Engineer: A tryptophan sits on a helix at the site on our target, UPF0102 protein DIU82_02560. The binder is a nanobody, numbered sequentially along its chain.

The target sequence is: MTARARAASGRLAEAAAAQTLTALGYQILTRNYRCRRGEIDLIARHGSFIVFVEVKARRRGIPDSLEAVDARKRRRMVRAAMEYLAERRLLGAPVRFDVAAVLLDDLGRPMDVHVVQDAFWAGE

The starting binder is: DVQLVESGGGLVQPGGSLRLSCAASESNFSRYFWAWYRQGPGEQRELVAVISTSGGTFYADSVKGRFTISRDNAKNMVYLLMSNLRPEDTAVYYCNRFAGDPWGQGTQVTVSS

Predicted starting complex, target first:
């Protein structure tokens, strides 16, 4: 799979995650938030929560570990989340960090999306 | 309205230990992430440690391995166990919800030889 195909699969995975989150009652507030301290794939409101969502794409039949990326990514996401909340005057809101796991076929197309609420800290 | 009362600070020698406490008057305490922050002389308040609703933790690089954040949902308490303290840890320490306001008065920690 080429780098261009991987980038296209990443964009498809994010779009599929956003569609699934919307169907589950999330209100997408921001996509691909970036600041000096880090980045967040999707930011949404779900009930009274401001939810920071990591999109993880996995191929069918061959799950991979993301442990090393998770630790550094988590630090950057926490810092980015703080900046987002300050920027949008959402200080004091209850927060949640969710994972949207996207299953891809052999061509990199989304087949399924599984949202795990409050799972960001799992396996720490 | 959230009221936050920090305590447990004091003067300590380098290498010493302190345990900070935070009493929070928050009716939904268990649904929030909680955090400790600190503000040194002439500096901006910085994040020190975070504890999630499920007990997951995050630490600033400067304190990792030396500080431990914990929470007691039954008592609405947040704690920071600080060990191997250094002069650069001198600051007023504050607790709050993650990215929360308003702030309590904080508790002064001074590390000096």

Analyst: Every structure here is computed, and each edit's effect is inferred from the predicted interface rather than measured. Each trial is compared with the baseline, the best design so far.

Engineer: F33→A, in the binder's CDR1, would impair recognition of the target. True?

Analyst: Not true; predicted recognition improves. Phenylalanine lies against the target's V95, F97 and W121, while alanine only grazes V95. However, binder V50 now meets target W121, and binder S52 and S54 hydrogen-bond to target D118, which may outweigh the loss. A33 joins the baseline.

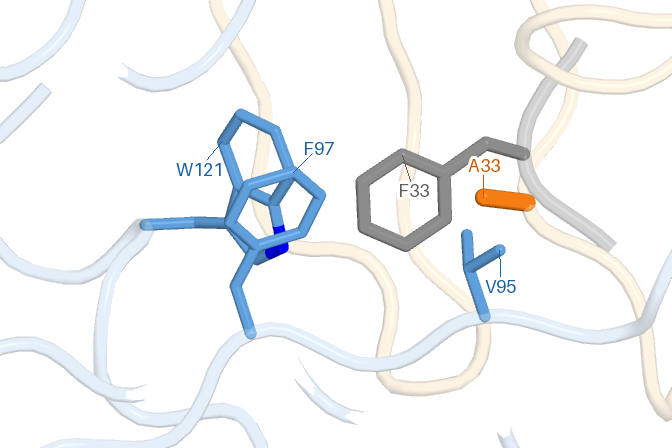
F33→A, with the old side chain gray, the new one orange, and target V95, F97 and W121 blue. Dashes in these pictures mark polar contacts in a single prediction; the text counts only contacts that most of the models share.

Engineer: Is binding lower or higher after Y32→G, next door?

Analyst: Much lower, as predicted. The tyrosine rests on target A93 and P94, and with glycine the binder has no reliable placement. Losing that cover and loosening the loop could both contribute.

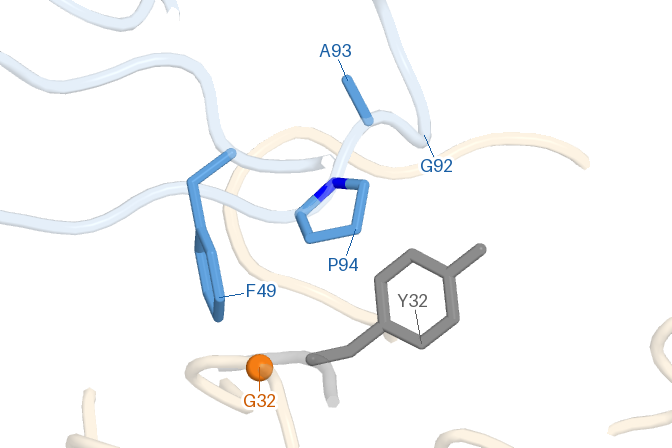
Y32→G beside target A93 and P94.

Engineer: Does the V50→K variant, in CDR2, retain less affinity than the baseline?

Analyst: Yes, far less is expected. Valine contacts target W121, and the lysine variant has no dependable fit. A long, charged side chain probably suits that hydrophobic spot poorly.

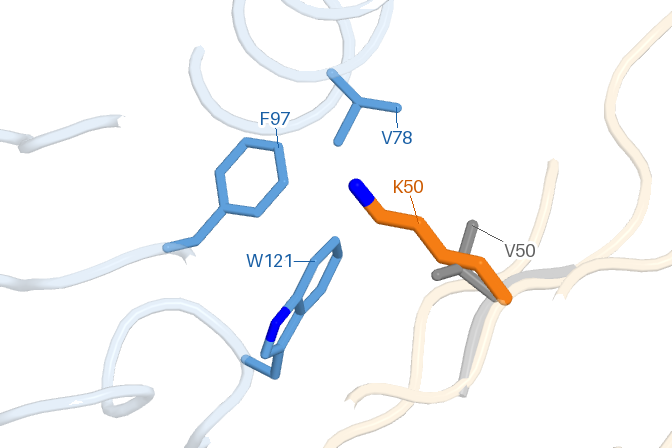
V50→K laid onto the baseline pose, near target V78, F97 and W121.

Engineer: Do Y59→L in CDR2 and G100→V in CDR3 compromise recognition?

Analyst: Yes, severely, in the prediction. Binder Y59 has no consistent target contact and G100 only brushes target G92, yet the variant's placement is uncertain. The contacts don't explain this, and neither edit can be singled out.

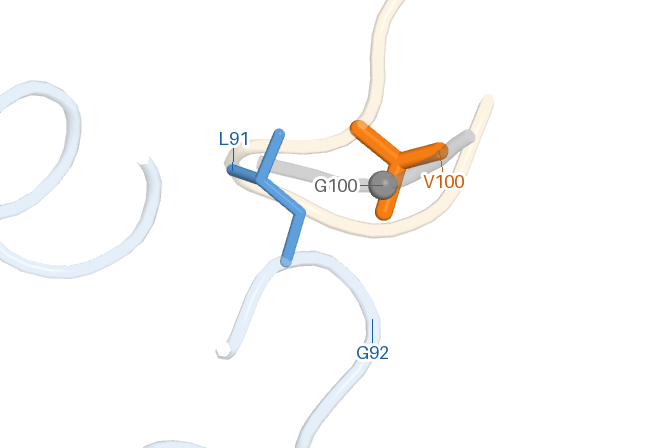
G100→V beside target L91 and G92.

Engineer: How would R31→M in CDR1, with F58→K in CDR2, change the interaction?

Analyst: It is predicted to weaken greatly, with no clear binding arrangement left. Binder R31 only skims the target, but F58 lies against target R74, R75 and W121. Replacing that ring with a positive charge beside arginines is a plausible cause, though the edits aren't separated.

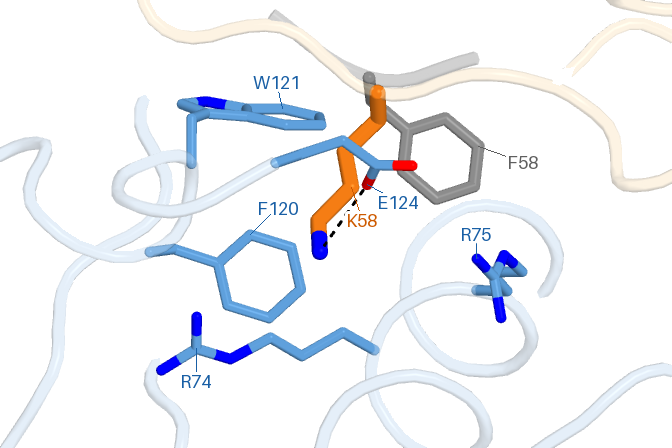
F58→K near target R74, R75 and W121.

Engineer: How would binding shift if the binder took on Y32→L and A33→Y?

Analyst: It is expected to strengthen. L32 keeps target P94 but loses A93. Y33 reaches across target V95, R96, F97 and W121, hydrogen-bonding to D118, W121 and the F97 backbone. Tyrosine seems suited to a hydrophobic patch edged with polar groups.

Elsewhere, binder Y37 gains target M82, while binder V50 and F58 let go of target W121 and R74 respectively, and binder R97 loses its bond to target G92. Both edits enter the baseline.

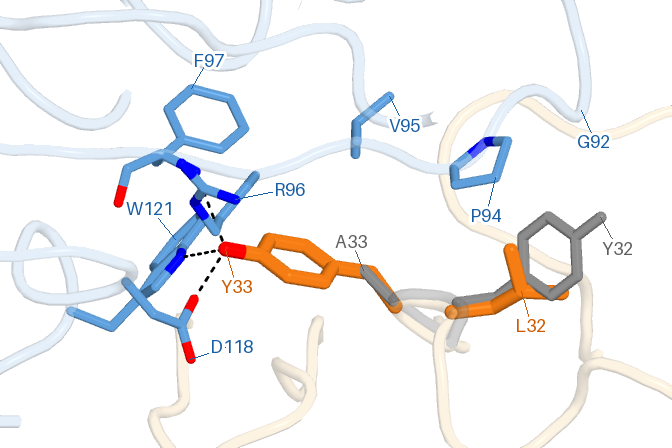
Y32→L and A33→Y with target P94, V95, F97, D118 and W121.

Engineer: Y33→G would impair recognition. True?

Analyst: True; predicted recognition falls sharply. Glycine has neither the ring nor the hydroxyl, which probably explains why the binder no longer finds a definite position.

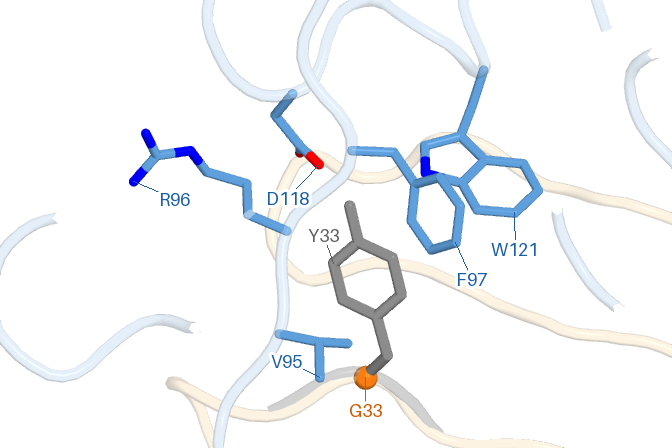
Y33→G laid onto the baseline pose, near target F97, D118 and W121.

Engineer: Is binding lower or higher after T53→R in CDR2 and F98→D in CDR3?

Analyst: Far lower in the prediction, and the arrangement becomes uncertain. Binder T53 hydrogen-bonds to target D118, and binder F98 nestles among target V78, A81, M82, L85, V95 and F97. Burying aspartate there should be costly, although the arginine may contribute too.

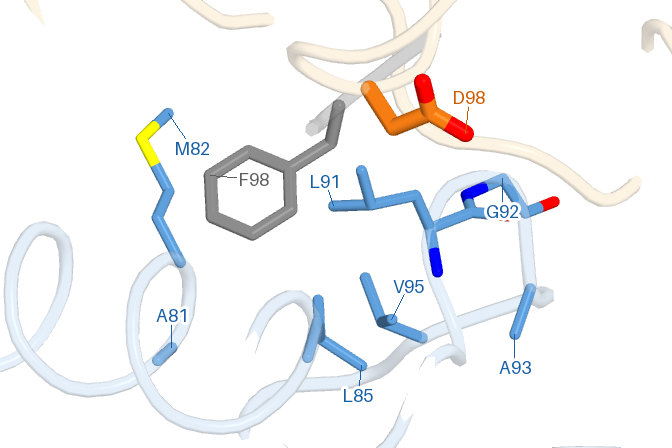
F98→D laid onto the baseline pose, near target A81, M82, L85 and V95.

Engineer: Does the variant with R31→L and A99→L retain less affinity than the baseline?

Analyst: Yes, its predicted affinity is much lower. Binder position 31 stays marginal. In CDR3, L99 keeps alanine's contacts with target M82 and L85 and its backbone bond to G92. Binder R97 regains target G92, but binder Y37 and F98 both lose target M82, and F98 also loses target A81. The bulkier L99 may crowd its neighbours off the helix, though its effect isn't isolated.

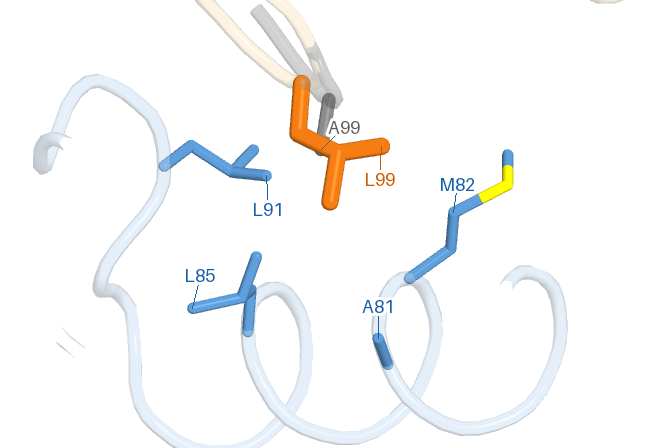
A99→L beside target A81, M82 and L85.

Engineer: Does Y33→F compromise recognition?

Analyst: Yes, modelled recognition suffers badly, with no trustworthy placement. Only the hydroxyl is removed, suggesting that tyrosine's hydrogen bonds to target F97, D118 and W121 matter greatly.

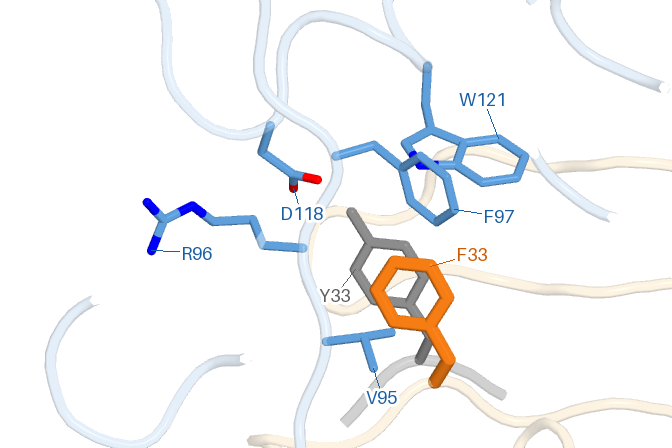
Y33→F beside target F97, D118 and W121.

Engineer: How would Y33→R, with T57→G in CDR2, change the interaction?

Analyst: It should weaken greatly, the prediction says, and no convincing fit emerges. Arginine probably cannot reproduce tyrosine's flat packing and bonding geometry. Binder T57 only grazes target W121, but glycine there could also loosen the loop.

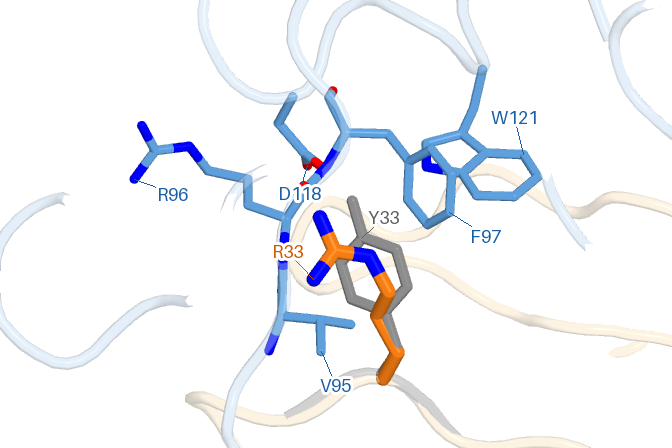
Y33→R laid onto the baseline pose, near target R96, F97, D118 and W121.

Engineer: How would binding shift if CDR2 took on G56→E?

Analyst: It is expected to weaken sharply. The glycine lightly touches target W121, and the variant's position is unresolved. Added bulk, or charge near target D118, might be responsible, but the contacts don't settle it.

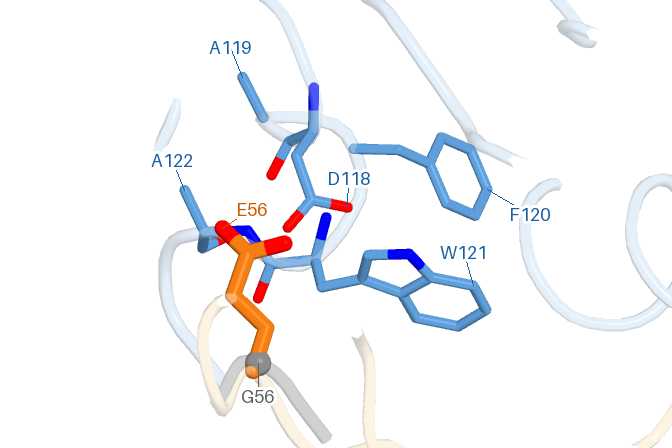
G56→E laid onto the baseline pose, near target D118 and W121.

Engineer: R97→N, in CDR3, would impair recognition. True?

Analyst: True, and the predicted loss is large. Either residue only brushes target G92, so the effect looks indirect. Binder A99 trades its backbone hydrogen bond to target G92 for packing against L91 and G92, while binder Y33 trades packing against target V95 for D118.

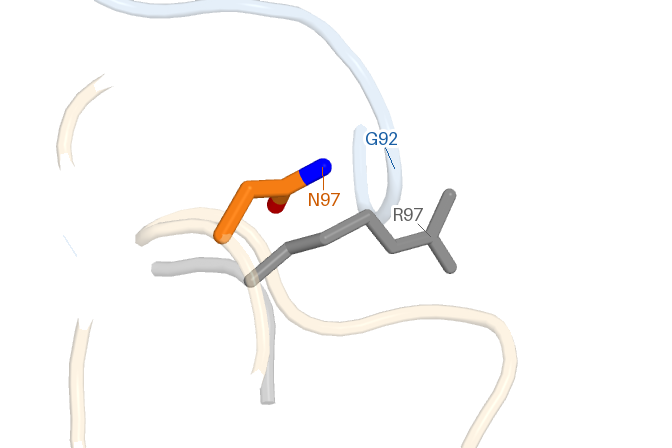
R97→N beside target G92.

Engineer: Is binding lower or higher after G56→N and G100→N?

Analyst: Much lower, as computed. The glycines hardly reach the target, whereas N56 meets target W121 and N100 meets target L91. Yet binder A99 loses its backbone bond to target G92. The glycines may permit loop shapes worth more than the added packing.

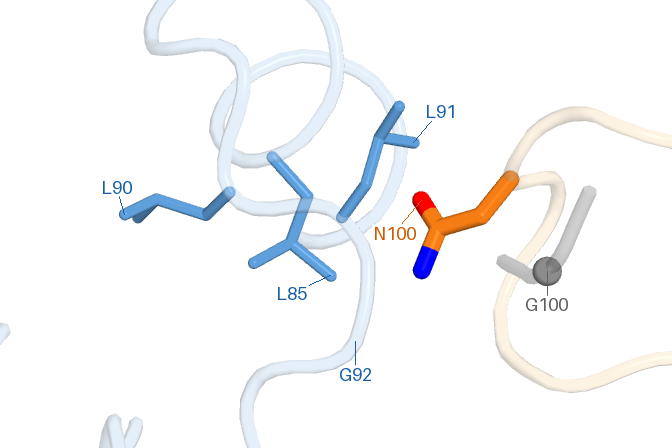
G100→N beside target L91 and G92.

Engineer: Does the variant with R97→P and F98→D retain less affinity than the baseline?

Analyst: Yes, far less is predicted, and it cannot be placed reliably. Aspartate again replaces the ring in the target's hydrophobic pocket. Binder R97 has little contact to lose, but proline could distort CDR3, so the blame can't be divided.

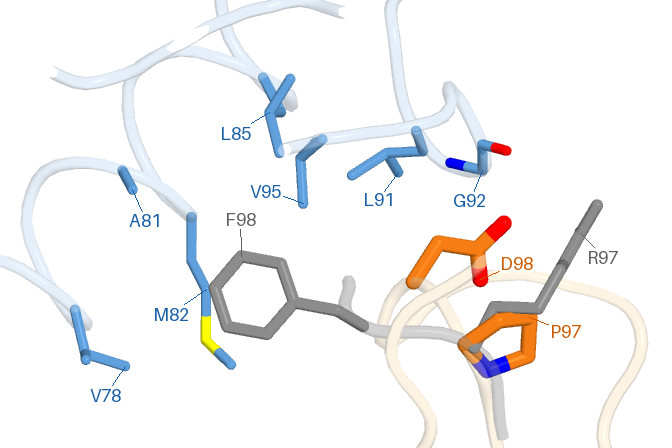
R97→P and F98→D laid onto the baseline pose, near target M82, L85, G92 and V95.

Engineer: Does Y33→L compromise recognition?

Analyst: Yes, predicted recognition declines. Leucine keeps target V95, F97 and W121, and binder V50 regains target W121, but the contact with target R96 and tyrosine's hydrogen bonds disappear. Hydrophobic packing apparently does only part of the job.

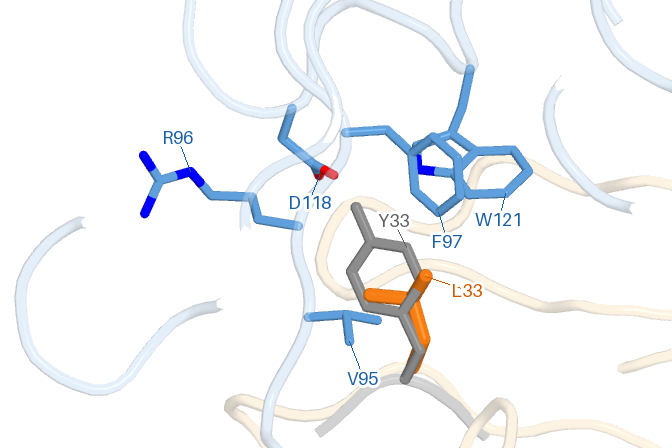
Y33→L beside target V95, F97 and W121.

Engineer: How would F58→Y change the interaction?

Analyst: It is predicted to weaken it. Both rings lie against target R75 and W121, and binder V50 even gains contact with that tryptophan. The contacts don't explain the decline.

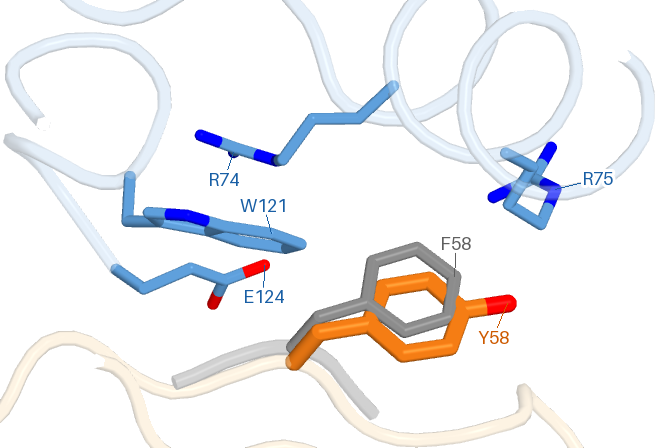
F58→Y beside target R75 and W121.

Engineer: How would binding shift if the binder took on L32→Y?

Analyst: It is expected to strengthen. Both residues rest on target P94, but binder R97 now packs against target G92 and hydrogen-bonds to its backbone, while binder Y37 loses target M82. The ring may help position CDR3. Y32 returns to the baseline.

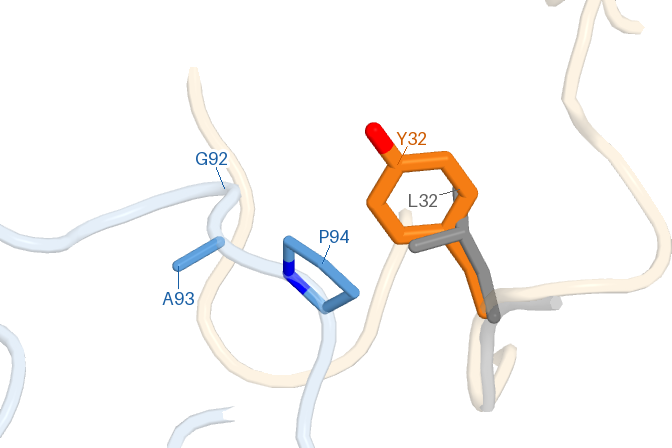
L32→Y beside target G92, A93 and P94.

Engineer: Which design is best overall?

Analyst: That one. Its only net edit is F33→Y, yet its predicted binding is far better than the start's, with moderate confidence in the interface.

Its sequence is: DVQLVESGGGLVQPGGSLRLSCAASESNFSRYYWAWYRQGPGEQRELVAVISTSGGTFYADSVKGRFTISRDNAKNMVYLLMSNLRPEDTAVYYCNRFAGDPWGQGTQVTVSS

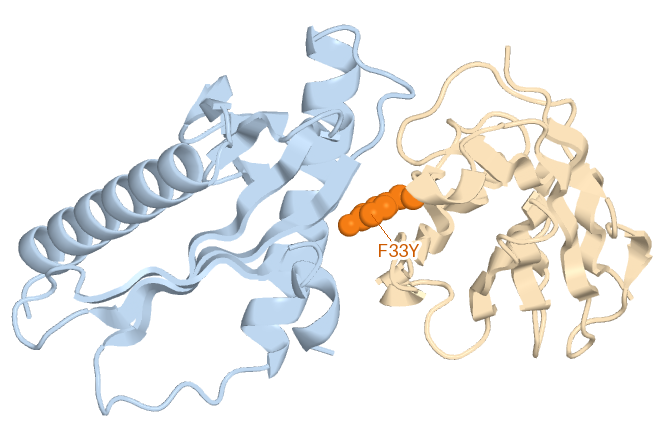
The final complex, with the target pale blue, the binder pale orange and the F33→Y side chain as orange spheres.

Engineer: What does this target want from a binder?

Analyst: The predictions favor tyrosine at binder position 33, its ring against target V95, F97 and W121, with hydrogen bonds to D118, W121 and the F97 backbone. They also favor binder Y32 over target P94, binder F58 against target R75 and W121, and binder F98 in the pocket around target M82 and L85, though F98 changes only in paired edits.

Around these, binder T53 and S54 bond to target D118, binder D61 forms a salt bridge with target R75, and binder R97 and a small A99 hold the backbone of target G92. The predictions argue against charges at the binder's hydrophobic contacts, glycine at its positions 32 or 33, and, less certainly, larger residues in place of its G56 and G100.